The target is a bacterial CENP-V/GFA domain-containing protein: MTCSASCLCGAVTITFAEAPKETGACHCSMCRKWTGGIYLAIPCAAGQATVTGEDNIGTYPSSDWAERTFCKTCGSSLFYRLTAPGPHQGDMFIGMGLLDDPNGVKLTEEVFVDEKPDGYAFAGNTKKMTGAEVFAQFAPGDATGA

We start from this 91-residue minibinder: GEKRRLAREIKKEYLAVKKNVETDPKAAKENFNRMYAIANEILAGMEPSPRVEKYRKAADYLYSKYDAASVKGKQSVATMMLMMARYNLQQ

Computed backbone of the complex, before any changes:
Amino acid sequence: MTCSASCLCGAVTITFAEAPKETGACHCSMCRKWTGGIYLAIPCAAGQATVTGEDNIGTYPSSDWAERTFCKTCGSSLFYRLTAPGPHQGDMFIGMGLLDDPNGVKLTEEVFVDEKPDGYAFAGNTKKMTGAEVFAQFAPGDATGA
Amino acid sequence: GEKRRLAREIKKEYLAVKKNVETDPKAAKENFNRMYAIANEILAGMEPSPRVEKYRKAADYLYSKYDAASVKGKQSVATMMLMMARYNLQQ
């Protein structure tokens, strides 16, 4: 049984090679403005998800290293993808809220916590990183939220 | 403006690090030194705060990891320095 995600109108679908088990929250300002809320991302290495409906995907190059996408019909924020050359090029961070069945996915990490608005917090324990800590991790996967 | 100049300059030095890191390590280190200087110039233009200080420490940490890193490690450190600097320019 494959795990599937879709935009609100169904024109864009995403199929995961393996069912995602973890999600991370990005509190950075770009993700907040892009989605209108907290971006809960499923990290997905290049090639681990298949996207269909590409003709309906709008793309915004949100930084020199990444692009953020949306459905041109319904506006759903879809994923953030690393575009900078290197070992992480093409890695995707797919919106957890797009999952057709979002259960069984645990929130384990929050990044850019120094940019989180003060009016809310997640219950439970997560690995928390400030923006500076994300950039100082040096490890390729640790830049996932921005 | 000043932000656009800094963005162009740090990207130029980054591309030079990538070009030189294998064939001219001394030149690559000089390019990376200039990236570090530009990253600090960007931070100096920001309103002082505990958050900005954490970014300054992160830049210092990345700078300290460069010399001992492998060729791929040097590229990764330079990439993180660029990404952090550009992120701060957008704030």

The site combines a target helix, carrying Gly131, Ala132, Phe135, Ala136 and Phe138, with nearby loops that offer Trp65 and the acidic Asp64, Asp114 and Glu115. From the binder's third helix, Tyr55, Ala58 and Tyr61 lie against the target helix, while Arg51 pairs with the target's Glu115. Its fourth helix contributes Met80, Met83, Met84, Arg86 and Tyr87. Every structure and binding effect here is computed, with nothing measured.

Each round edits the best design so far, which we call the parent sequence. We begin with valine in place of Tyr55, and in silico, affinity declines. The tyrosine covers the target's Gly131, Ala132 and Phe135. The variant cannot be placed reliably on the target, so we can only infer that valine is too short to cover that surface.

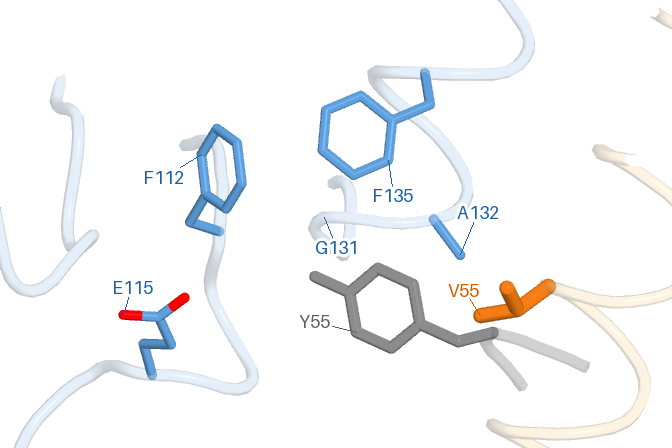
Valine in place of Tyr55 near the target's Gly131, Ala132 and Phe135, with the old side chain gray, the new one orange and target residues blue. Here and below, any dashes link polar atoms that lie close in one sampled model; the text follows the consensus of the predictions, so the two can differ.

With phenylalanine in place of Leu62, alanine in place of Arg86 and valine in place of Gln91, predicted binding comes out weaker than for the parent sequence. Leu62 and Gln91 only graze the target, whereas Arg86 forms a salt bridge to its Asp64 and leans on its Trp65. Alanine cannot pair with a charge, but three edits and an uncertain structure leave the cause open.

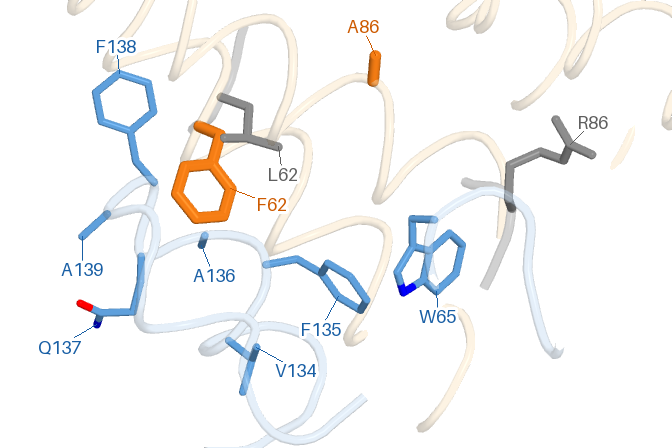
Phenylalanine in place of Leu62 and alanine in place of Arg86, overlaid on the earlier pose near the target's Trp65 and Phe135.

Engineered into the parent sequence, glycine in place of Met80 is predicted to tighten binding greatly. Methionine rests against the target's Phe135 and Phe138, which glycine hardly reaches. Yet the binder's Leu62 now meets the target's Ala136 and Phe138, and the binder's Thr79 also reaches that Phe138. Removing bulk probably lets the surrounding surfaces settle together. We keep Gly80.

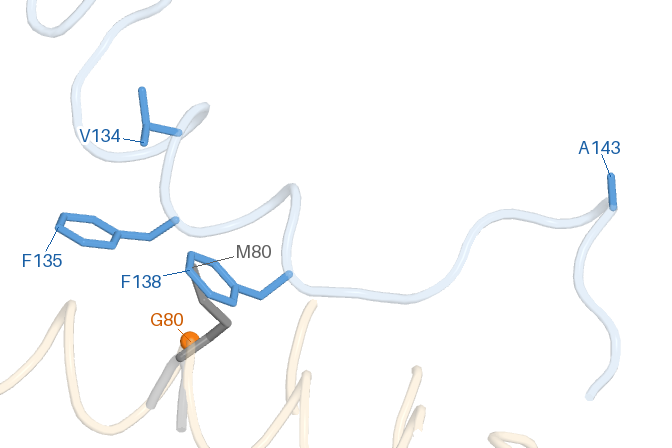
Glycine in place of Met80, beside the target's Phe135 and Phe138.

Next come lysine in place of Glu41 and isoleucine in place of Met83, and computed affinity falls below that of the parent sequence. Position 41 has no lasting target contact either way, and isoleucine keeps methionine's target partners, Trp65, Phe135 and Phe138. The binder's Tyr87 loses the target's Cys28, but otherwise the contacts explain little.

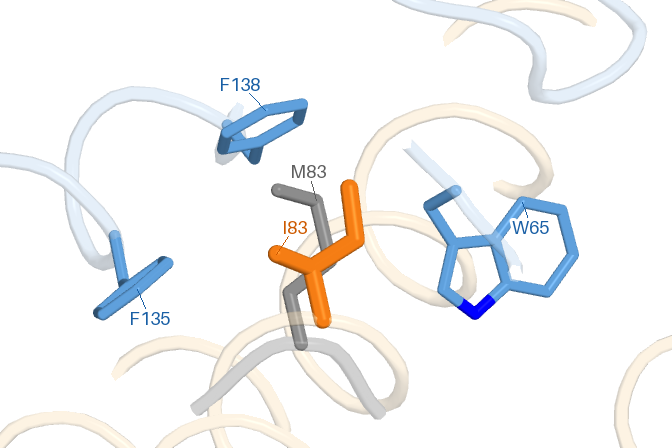
Isoleucine in place of Met83, among the target's Trp65, Phe135 and Phe138.

With asparagine in place of Lys54 and phenylalanine in place of the binder's Leu82, modelled binding comes out stronger. Position 54 stays at the fringe, near the target's Ala132. Leucine touches the target's Trp65, and the broader ring adds the neighboring Asp64. That coverage may help, although the edits are not tested apart. Both carry forward.

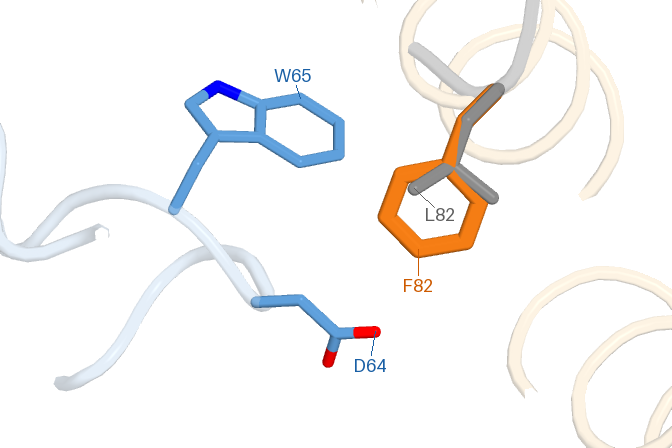
Phenylalanine in place of the binder's Leu82, beside the target's Asp64 and Trp65.

Putting tyrosine in place of Ser76 loosens predicted binding. Serine's small hydroxyl makes a hydrogen bond to the target's backbone at Phe138. Tyrosine lies against the target's Pro87 instead, probably holding its hydroxyl too far out for that bond. The binder's Gln91 also loses a hydrogen bond to the target's Ser29.

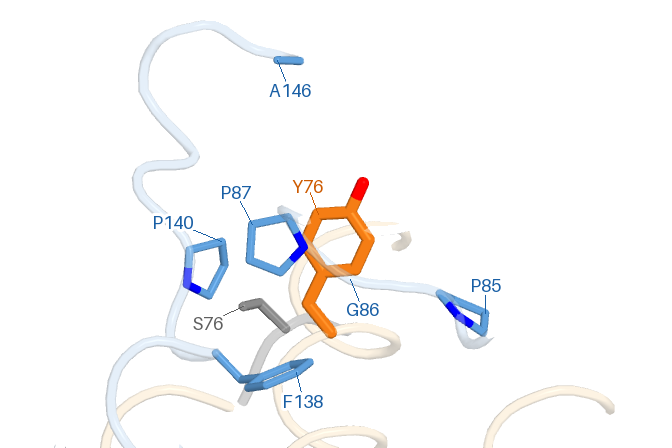
Tyrosine in place of Ser76, near the target's Pro87 and Phe138.

Now we take threonine in place of Tyr87, and in silico, affinity drops sharply. The tyrosine nestles among the target's Cys28, Met30, Phe112 and Phe135 and hydrogen-bonds to its Glu115. No dependable arrangement emerges for the variant. Threonine retains a hydroxyl, but presumably lacks the reach and ring surface this pocket needs.

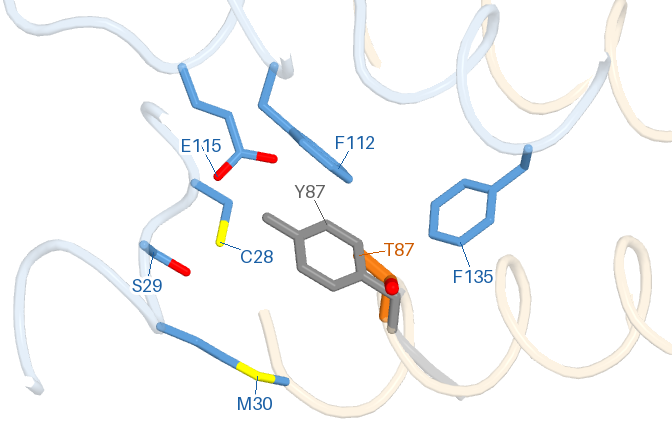
Threonine in place of Tyr87, overlaid on the earlier pose among the target's Cys28, Met30, Phe112, Glu115 and Phe135.

With leucine in place of Tyr61 and serine in place of Met83, binding is expected to be weaker. Tyrosine spans the target's Ala136 and Ala139, while leucine only brushes the former. Serine keeps the target's Trp65 and Phe135 but loses its Phe138. Both edits thin the nonpolar packing, so either could be responsible.

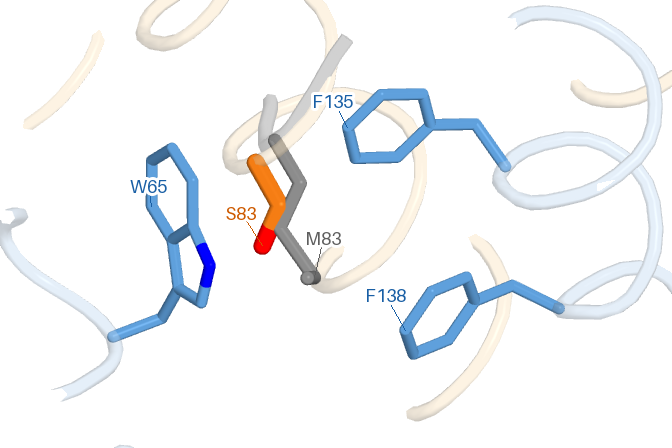
Serine in place of Met83, facing the target's Trp65, Phe135 and Phe138.

Built into the parent sequence, valine in place of Tyr61 and tyrosine in place of Leu62 loosen modelled binding severely. Valine makes no steady contact with the target. The new tyrosine hydrogen-bonds to the target's backbone at Phe135 and Ala136, but gives up leucine's contact with its Phe138. The added bonds apparently cannot repay the lost packing.

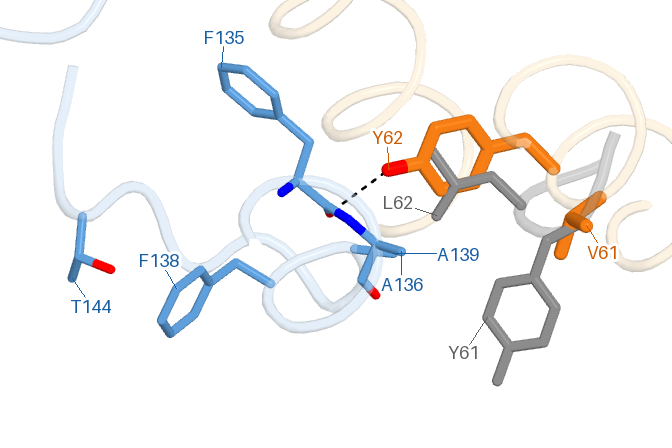
Valine in place of Tyr61 and tyrosine in place of Leu62, along the target's Phe135, Ala136, Phe138 and Ala139.

The next round puts methionine in place of Lys18, and computed affinity improves. This first-helix lysine has no stable target partner, and methionine just skims the target's Pro85 and Gly86. Nearby, though, the binder's Tyr14 gains a hydrogen bond to that proline's backbone, and its Leu15 settles against the same residue. The binder's Arg51 gains a salt bridge to the target's Asp114, while the binder's Lys11 loses one to the target's Asp64. An uncharged side chain may let this helix approach the proline loop. We keep Met18.

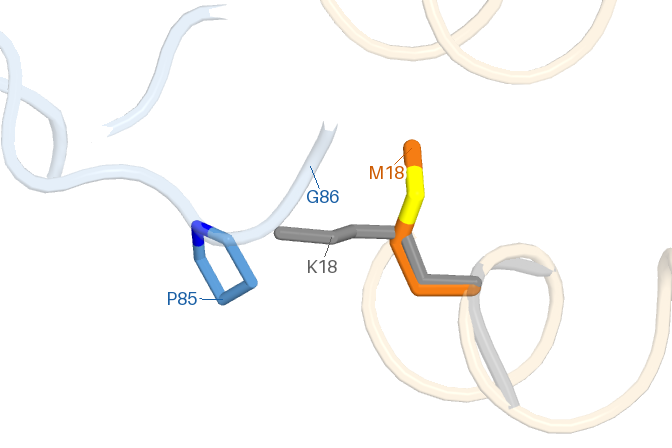
Methionine in place of Lys18 near the target's Pro85 and Gly86, with the old binder overlaid on the new pose.

With glutamate in place of Tyr61, threonine in place of Lys72 and phenylalanine in place of Gln75, predicted binding comes out far weaker. Glutamate largely abandons the target's Ala136 and Ala139, threonine loses a faint touch on its Pro87, and position 75 shifts from that proline to the target's Gly86. A charge facing two alanines is a plausible liability, though it is not isolated here.

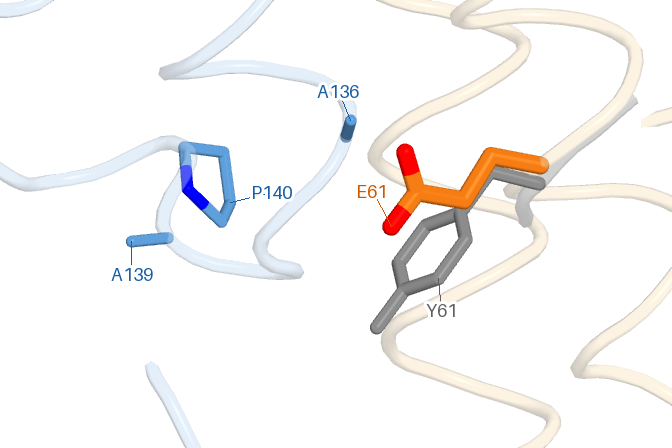
Glutamate in place of Tyr61, near the target's Ala136 and Ala139.

Introducing lysine in place of Arg86 is predicted to loosen binding. Both residues form a salt bridge to the target's Asp64 and touch its Trp65, though lysine loses the packing against that aspartate. Contacts elsewhere are both gained and lost, giving no clear explanation.

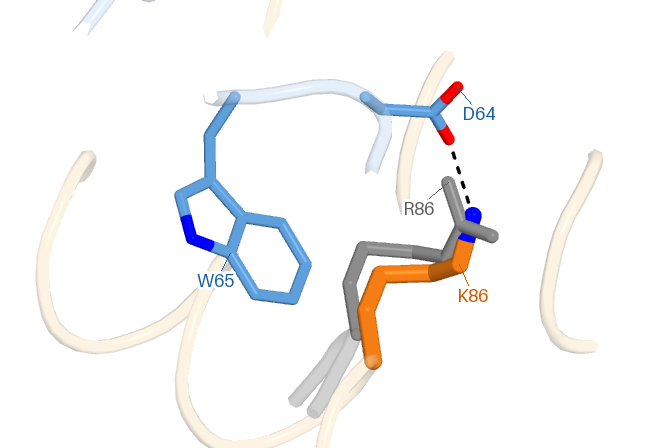
Lysine in place of Arg86, beside the target's Asp64 and Trp65.

For tyrosine in place of Ser76, glutamate in place of Tyr55 and phenylalanine in place of Val77, affinity declines steeply in silico. Tyr76 touches a wider patch but forfeits serine's hydrogen bonds, which in the parent sequence now reach the target's His88 as well as its Phe138 backbone. Glutamate bonds to the target's backbone at Ala132 but uncovers its Gly131 and Phe135, and Phe77 loses valine's contact with the target's Ala139. Any of these losses could contribute.

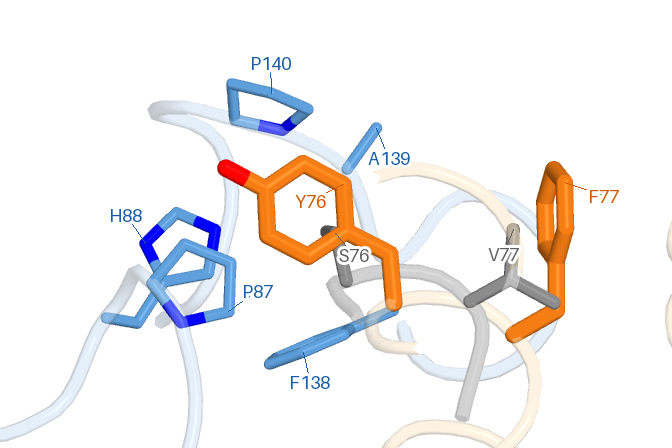
Tyrosine in place of Ser76 and phenylalanine in place of Val77, near the target's His88, Phe138 and Ala139.

With valine in place of Asn54, alanine in place of Ser76 and leucine in place of Val77, computed binding comes out much weaker. Position 54 remains peripheral, and leucine keeps the target's Ala139 while adding its Pro140. Alanine lacks the hydroxyl that bonds to the target's His88 and Phe138, making it the likeliest cause, though an unproven one.

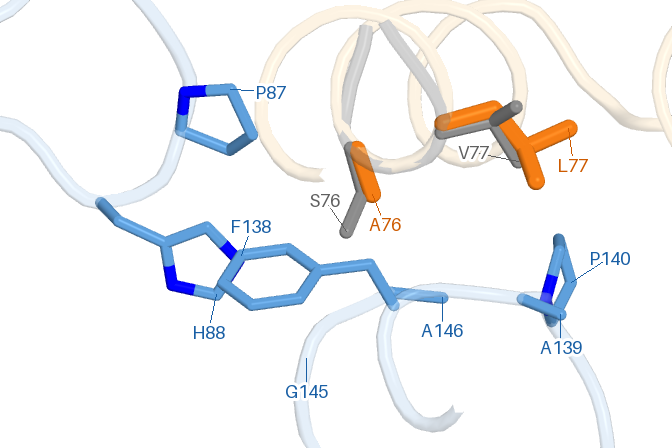
Alanine in place of Ser76 and leucine in place of Val77, near the target's His88, Phe138, Ala139 and Pro140.

Engineered in together, phenylalanine in place of Tyr61, isoleucine in place of Met83 and glycine in place of Arg86 tighten predicted binding. Phenylalanine still covers the target's Ala136 and Ala139, and isoleucine holds its Trp65, Phe135 and Phe138 while releasing its Leu82. Glycine surrenders the salt bridge to the target's Asp64, and the binder's Phe82 regains contact with the target's Trp65. So that bridge is dispensable in this setting. Isoleucine also appears in an earlier, lower-ranked pair, and no single edit can take the credit. All three carry forward.

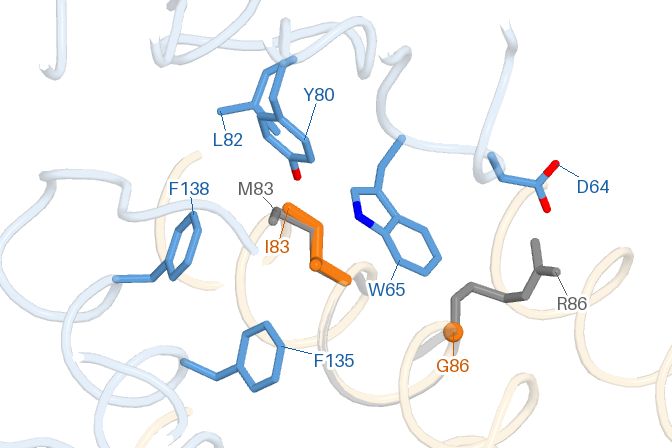
Isoleucine in place of Met83 and glycine in place of Arg86, near the target's Asp64, Trp65, Phe135 and Phe138.

For threonine in place of Val77, modelled affinity is on par with the parent sequence. Valine sits against the target's Ala139, whereas the similarly shaped but polar threonine only skims that area. This contact seems to matter little, and valine stays.

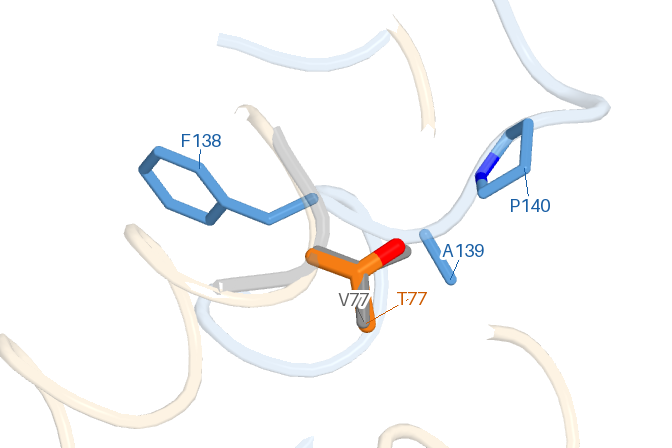
Threonine in place of Val77, beside the target's Phe138, Ala139 and Pro140.

With tyrosine in place of Thr79, predicted binding comes out about equal. Either residue meets the target's His88 and Phe138. The binder's Ser76 loses its hydrogen bond to that histidine, so the ring may compensate, or that particular bond may be worth little. We retain threonine.

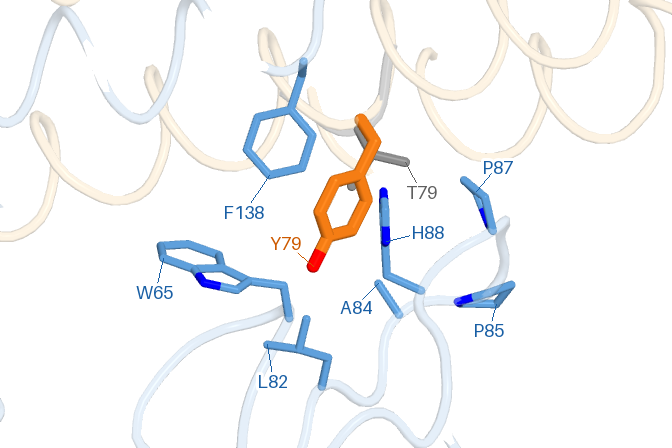
Tyrosine in place of Thr79, near the target's Trp65, His88 and Phe138.

Introducing methionine in place of Lys72 preserves computed binding. Lysine lies against the target's Pro87, while methionine makes only glancing contact with its Pro87 and Gly145. The position appears tolerant, and the parent sequence stands.

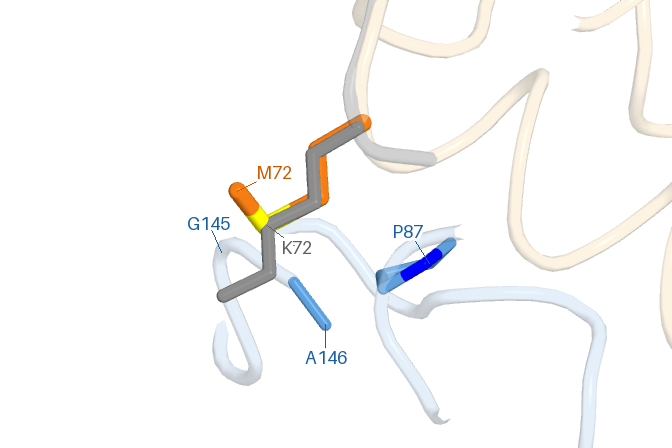
Methionine in place of Lys72, near the target's Pro87 and Gly145.

For serine in place of Arg51, affinity in silico is roughly level with the parent sequence. Arginine forms salt bridges with the target's Asp114 and Glu115, and serine scarcely reaches the aspartate. Perhaps those bridges only just repay the cost of pulling charges away from water. Arginine stays.

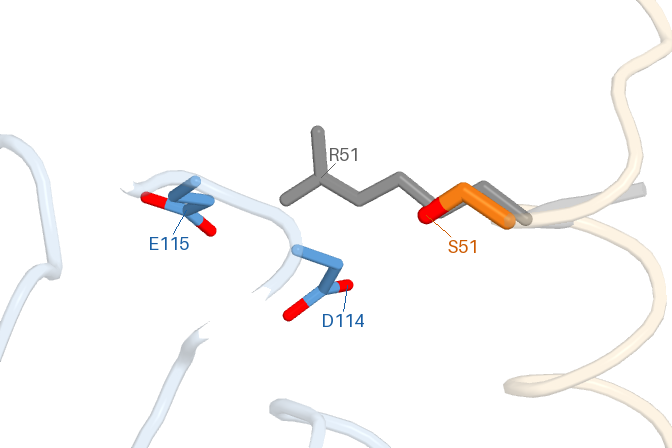
Serine in place of Arg51, beside the target's Asp114 and Glu115.

The best design overall, predicted to bind far more strongly than the start, carries Met18, Asn54, Phe61, Gly80, Phe82, Ile83 and Gly86: GEKRRLAREIKKEYLAVMKNVETDPKAAKENFNRMYAIANEILAGMEPSPRVENYRKAADFLYSKYDAASVKGKQSVATGMFIMAGYNLQQ

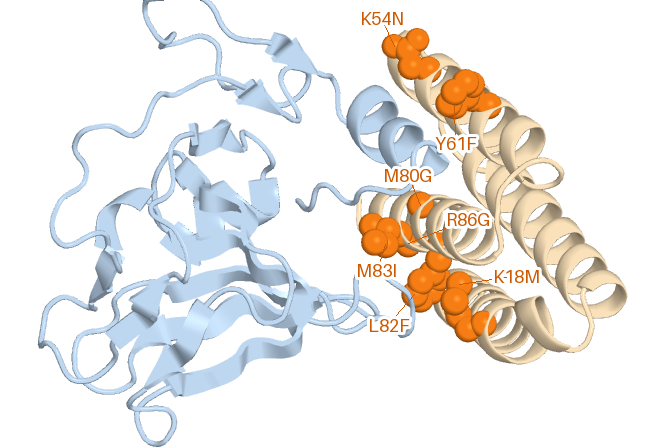
The whole final complex, with the target pale blue, the binder pale orange and side chains that differ from the start as orange spheres.

So what does this target want? The predictions favor aromatic cover for its nonpolar surfaces: the binder's Tyr55 over the target's Gly131, Ala132 and Phe135, and the binder's Tyr87 in the neighboring pocket, bonded to the target's Glu115. They strongly favor glycine over methionine at binder position 80, apparently leaving room for the target's Phe135 and Phe138. They also favor a small hydrogen-bonding serine at 76 and methionine at 18, beside the proline loop.

Less directly, the combined edits point to an aromatic ring at binder position 61, leucine at 62, phenylalanine at 82 and a sizeable nonpolar residue at 83. Positions 51, 72, 77 and 79 tolerate the single edits tried, and salt bridges from 51 and 86 appear optional, although lysine at 86 fares worse than arginine. What the predictions discourage is shrinking the binder's Tyr55 or Tyr87, putting bulk at 76 or 80, and trading close nonpolar packing for new polar contacts.